Designing a nanobody against a Halomonadaceae cysteine methyltransferase

How does a protein grip a surface where arginines stand among small, nonpolar and aromatic side chains? Each arginine offers a charged tip that needs water or polar partners, while its nonpolar neighbours call for close packing. A largely helical site on a cysteine methyltransferase from Halomonadaceae poses this problem to a nanobody, with its three binding loops, CDR1 to CDR3. All structures and changes in binding described here are computed predictions, not laboratory observations.

Target sequence: MRAQLREQVTTIIARIPSGRVTTYGRIAKMTEGATARSVGAVLRTLPAGHQLPWYRVVAAGGRLADHEGAVEQRQQLAAEGIMFDERGRIPSHYFWPD

Starting nanobody: EVQLVESGGGLVQPGGSLRLSCAASGFTFSKSLMSWVRQAPGKGLEWVAVILDDGEFIDYVDSVKGRFTISRDNAKKSLYLQMNSLRAEDTAVYYCARHFYEFFPFGISHLVRGQGTLVTVSS

Modelled complex:
Amino acid sequence: MRAQLREQVTTIIARIPSGRVTTYGRIAKMTEGATARSVGAVLRTLPAGHQLPWYRVVAAGGRLADHEGAVEQRQQLAAEGIMFDERGRIPSHYFWPD
Amino acid sequence: EVQLVESGGGLVQPGGSLRLSCAASGFTFSKSLMSWVRQAPGKGLEWVAVILDDGEFIDYVDSVKGRFTISRDNAKKSLYLQMNSLRAEDTAVYYCARHFYEFFPFGISHLVRGQGTLVTVSS
């Protein structure tokens, strides 16, 4: 019996190391059938006050989201030692898994 | 103007069924991630079910799996929740909800919902 996609997604997110990031698409590829869009749907339906490192999940190419939440996401990643490039993107050597 | 209008709530006995409907207007329904959320008396908002714009991803909170079915009709701009085998703990105001951003990480705290429809499950 296979775990539901929600559980698979949240388990993967919980394993992202501090100072590292991954993308919605890379998470999806680690699951049994999720897409980047369904990973996003899981994140948007988490209970208020969850403790998952949501900020370590970024858009393709290391882009942060274009909404108000991106300010907090950038601050959290910077606090973990991530240095953004001149275009505001996250360099590829921060990406997990290797 | 964005509007979400829920209907189909009522009083039902345990083990009974209800079908909730939501009529949406004022936004591109066919491109929106939609959910049902509920608020039991004295409790916070709880996510119940979610469906992607194309229906390719559907998920439920564990307590309703196998009993509730979310669906949508993009041509009619409508969202539905079929609720079977209802229990007392399902008593709540049910809201149709639109999620704003595809990759917004804060869960259900940033969504637009209607006025809600009351479901009471009691003997």

Residues are numbered sequentially along each chain, not by an antibody scheme. Each candidate is made from, and compared with, the best design so far, called the parent sequence.

1. In CDR3, the binder's H99 rests against target R44. What happens when H99V replaces its ring with a small, branched hydrocarbon? Result: The candidate is far inferior by the score and is set aside. The model cannot place it reliably on the target, so its contacts are unknown, and lost support for R44 is only a possible explanation.

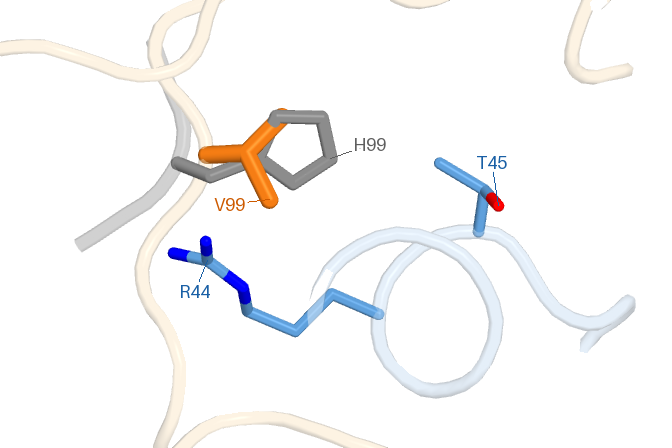
H99V is laid onto the parent's pose, with the old side chain gray, the new one orange and target R44 and T45 blue. These views use one predicted model apiece and draw its polar contacts as dashes; the text counts only contacts that most of the models share.

2. The binder's E102 has a backbone hydrogen bond with target R44. Does it matter if E102D keeps the charge but shortens the side chain? Result: By the score the two are comparable, and the parent sequence stays. Aspartate only grazes target G40 and R44, suggesting that the original bond contributes little in this setting.

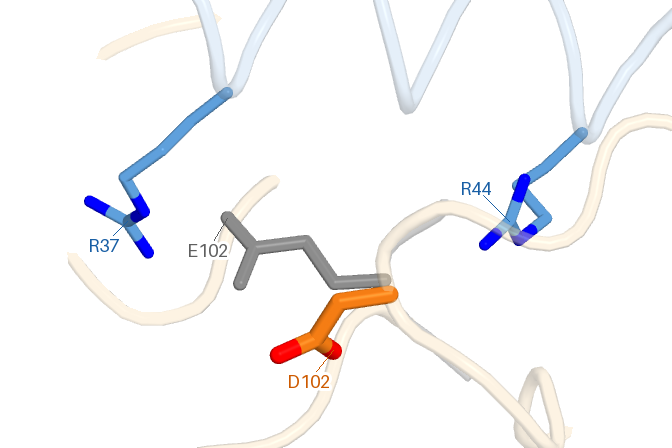
E102D is shown with target R37 and R44.

3. Further along CDR3, F104 lays its ring against target H67. What follows from F104G, which removes the side chain? Result: This candidate is superior by the score and becomes the parent sequence. G104 makes a backbone hydrogen bond to target Y24, although binder F57 loses touch with target L5 and V42. Glycine's flexibility probably lets the main chain reach its new partner.

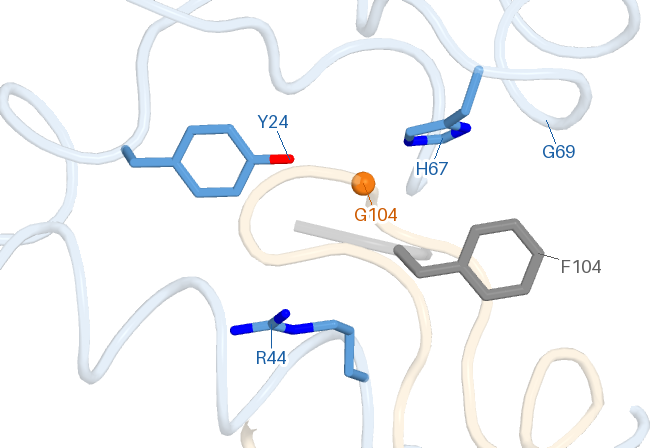
F104G is shown among target Y24, R44, H67 and G69.

4. The binder's F106 touches target W54, H67 and G69. How does the loop take F106P, which constrains its backbone? Result: Proline is far superior by the score and is carried forward. The pose shifts, P106 settles against target L46 and W54, and binder F103 gains contact with target G40, though binder D54 loses its salt bridge to target R37. Proline may hold the loop in a shape that suits this nonpolar patch.

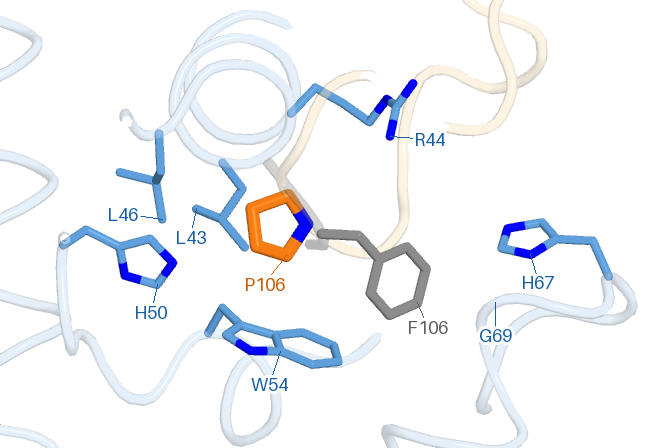
F106P is shown with target residues including L46, W54, H67 and G69.

5. With the binder's P106 against target L46 and W54, can another small residue serve, as in P106A? Result: Alanine is inferior by the score, so proline stays. A106 still meets target W54 but exchanges L46 for L43. Since proline outranks both a larger and a smaller residue, its particular shape and stiffness seem to matter.

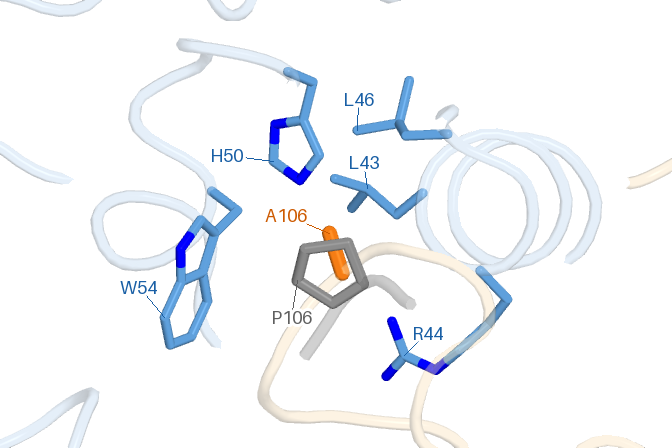
P106A is shown near target L43, L46 and W54.

6. The binder's H99 now both touches target R44 and hydrogen-bonds to it. What does removing this side chain through H99G do? Result: By the score it is far inferior, and histidine is retained. Glycine hardly reaches R44, and binder F57, D59 and F103 each give up some packing. New backbone bonds from binder G107 and I108 apparently cannot compensate.

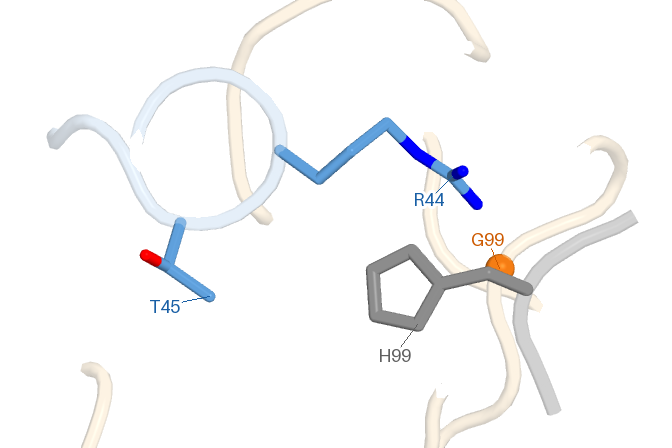
H99G is shown beside target R44 and T45.

7. Threonine has a hydroxyl group. Can H99T reproduce the binder histidine's packing and hydrogen bond with target R44? Result: The candidate is far inferior by the score and is dropped. T99 makes both kinds of contact, yet binder Y101 loses its hold on target R44 and H67. Taken with valine and glycine, this suggests that the histidine ring helps position the surrounding loop.

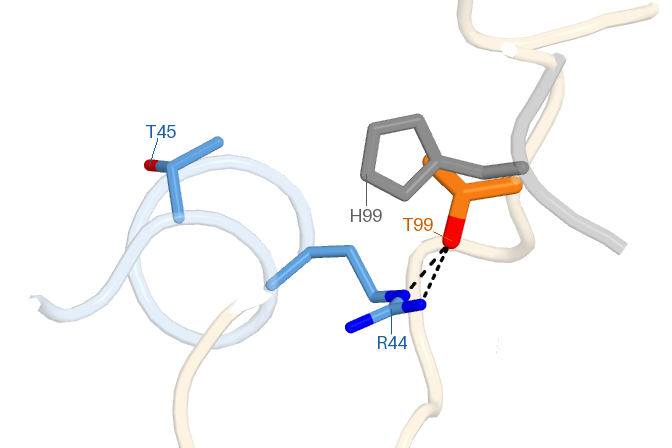
H99T is shown beside target R44 and T45.

8. The binder's F103 lies across target Y24, A36, R37 and G40, with a backbone hydrogen bond to H67. How does the flexible, nonpolar chain of F103M compare? Result: It is inferior by the score, leaving the parent sequence unchanged. Methionine keeps the backbone bond and touches target Y24 and A59, but leaves A36, R37 and G40. A broad ring probably covers that helical surface better.

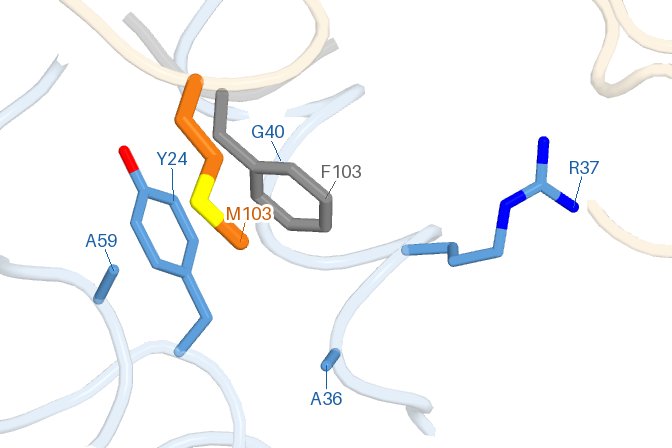
F103M is shown with target Y24, A36, R37, G40 and A59.

9. What about F103L, which puts a branched side chain where the binder's ring spans target Y24 and the neighbouring helix? Result: Leucine is also inferior by the score, and phenylalanine remains. L103 confines itself to target Y24, through packing and a backbone hydrogen bond. Both replacements imply that hydrophobicity alone is not enough here.

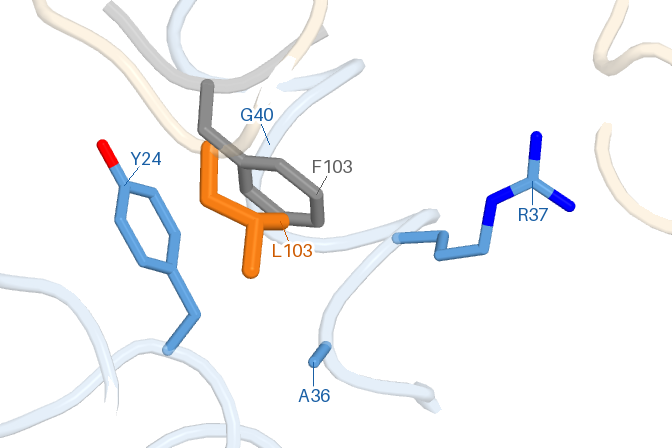
F103L is shown with target Y24, A36, R37 and G40.

10. The binder's Y101 leans on target H67 and has a backbone hydrogen bond with R44. What happens when Y101G leaves only the backbone? Result: Superior by the score, this becomes the parent sequence. The bond survives, binder F103 gains its own backbone bond with target R44, binder F100 meets target E68, and the salt bridge from binder D54 returns. Removing the bulky ring may let neighbouring residues settle.

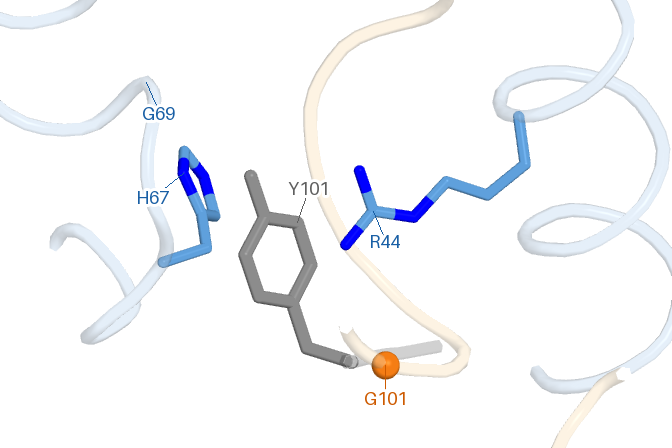
Y101G is shown near target R44, H67 and G69.

11. The binder's G101 offers just that backbone bond with target R44. What does a slender, polar side chain do in G101Q? Result: Glutamine is superior by the score and is carried forward. It keeps the bond, touches target H67 and hydrogen-bonds to the backbone of target D66. Binder H110 now meets target R44, while the contacts just gained by binder D54 and F100 lapse. Glutamine plausibly supplies reach without tyrosine's bulk.

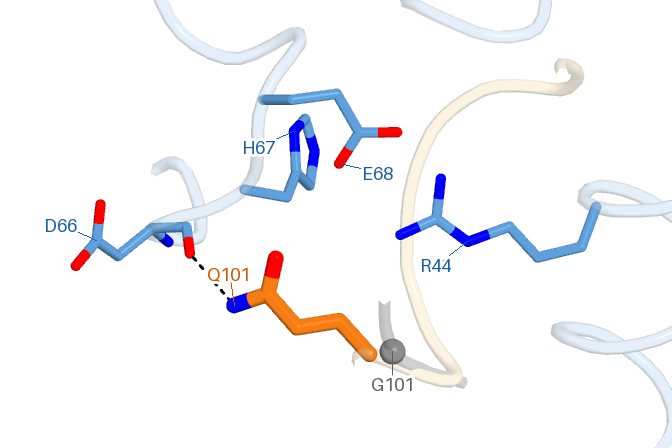
G101Q is shown with target R44, D66, H67 and E68.

12. The binder's G104 bonds through its backbone to target Y24. How does this position respond to stiffening by G104P? Result: The candidate is far inferior by the score, so glycine stays. The pose shifts, P104 lies against target R44 without the Y24 bond, and binder E102 loses a salt bridge to target R37. Proline lacks an amide hydrogen and restricts backbone angles, and either could be responsible.

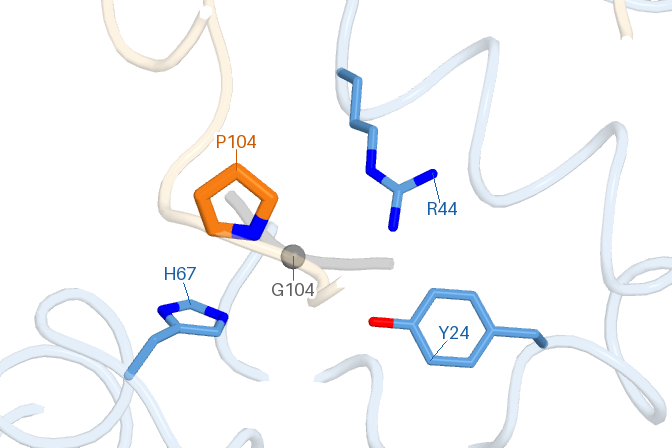
G104P is shown among target Y24, R44 and H67.

13. Next door, the binder's P105 nestles against target W54, H67, E68 and G69 and has a backbone bond with R44. What does P105H make of this space? Result: By the score, histidine is far inferior and is not kept. It merely brushes target L43, with none of proline's contacts. The compact proline ring likely provides both the fit and the bend in the loop.

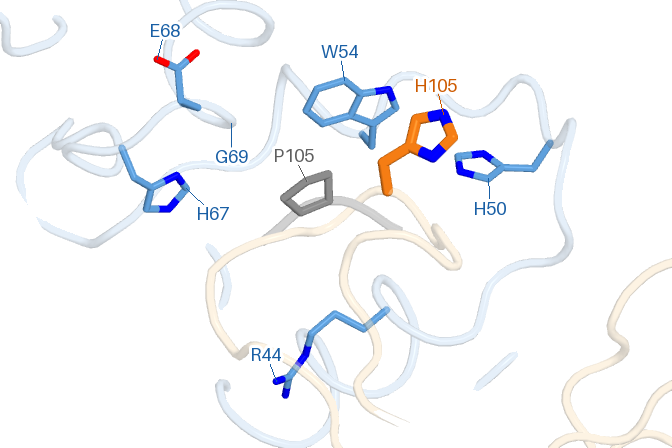
P105H is shown with target residues including R44, W54, H67 and E68.

14. In CDR1, L33 touches target A41. What if L33Q puts a polar group there? Result: This is inferior by the score, and leucine stays. Q33 hydrogen-bonds to target R44, but binder F103 and P105 lose their backbone bonds with that arginine. The new partner may draw R44 away from CDR3, so an added hydrogen bond need not be a net gain.

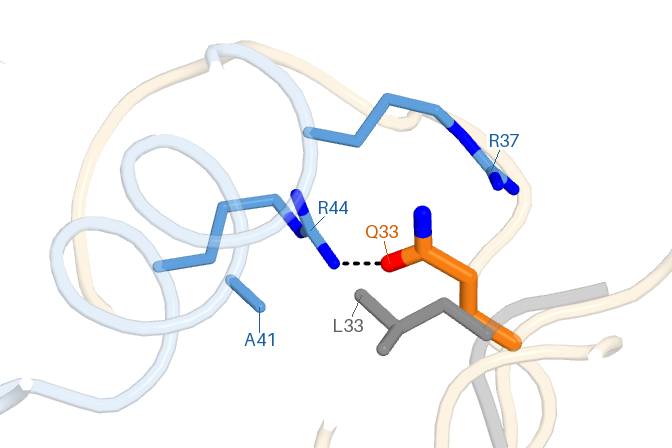
L33Q is shown near target R37, A41 and R44.

15. Back in CDR3, H110 sits against target R44. How does the longer, positive side chain of H110R fare? Result: It proves far inferior by the score and is discarded. R110 contacts target E68 instead, and binder F103 loses its backbone bond with target R44. Repulsion between the two arginines is a reasonable inference.

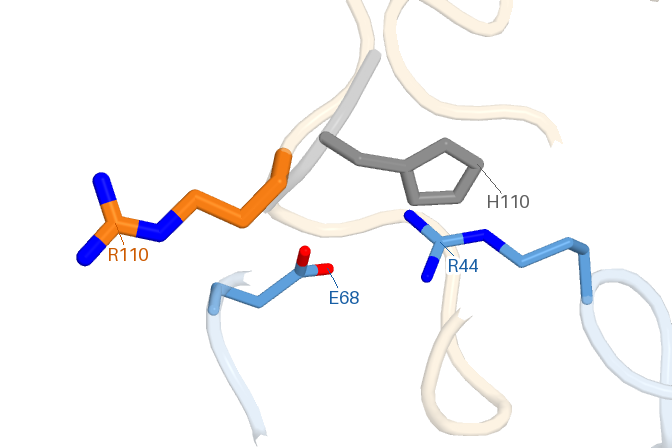
H110R is shown with target R44 and E68.

16. In CDR2, L52 covers target R37 and S38. What comes of the larger surface offered by L52W? Result: Tryptophan is far inferior by the score, so the parent sequence stands. It touches the same target residues, and binder G107 gains a backbone bond with target R44. These contacts do not explain the decline.

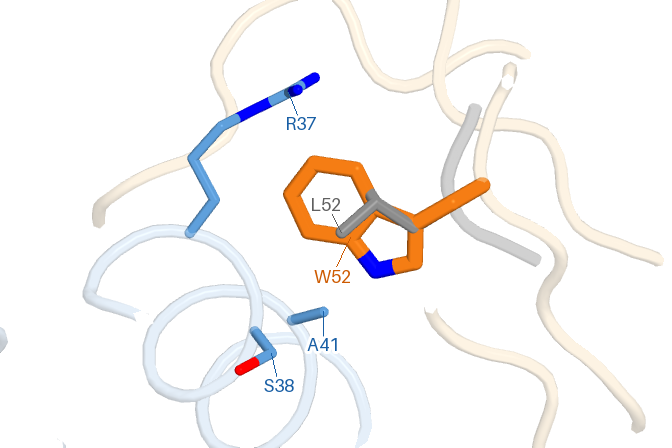
L52W is shown beside target R37, S38 and A41.

The best design overall is candidate 11, carrying Y101Q/F104G/F106P. It is far superior to the start by the score, and its interface is modelled with confidence.

Final sequence: EVQLVESGGGLVQPGGSLRLSCAASGFTFSKSLMSWVRQAPGKGLEWVAVILDDGEFIDYVDSVKGRFTISRDNAKKSLYLQMNSLRAEDTAVYYCARHFQEFGPPGISHLVRGQGTLVTVSS

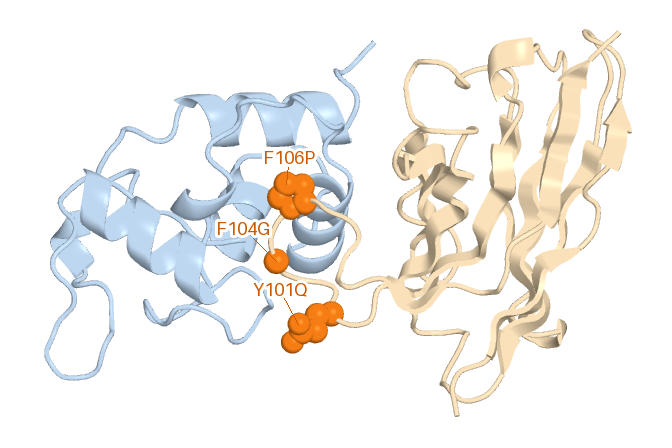
The final complex shows the target in pale blue and the binder in pale orange, with the side chains changed by Y101Q/F104G/F106P as orange spheres.

What, then, does this target want? The predictions favor a CDR3 that meets target R44 with backbone hydrogen bonds, from binder positions 101, 103 and 105, and keeps histidines at 99 and 110. Within that loop they favor glutamine at 101 to reach target D66, an aromatic ring at 103 to span target Y24 and the adjacent helix, glycine at 104, and prolines at 105 and 106 against target W54.

Outside CDR3, the favored design keeps leucines at 33 and 52. Its W47, V50 and F57 add nonpolar packing, while its D53 and E102 pair with target R37 and its D59 with target R6, though of these six positions only 102 is varied here.

The predictions disfavor small replacements at binder position 99, nonaromatic ones at 103, bulk or rigidity at 104, and the loss of either proline. They also weigh against glutamine at 33, tryptophan at 52 and arginine at 110.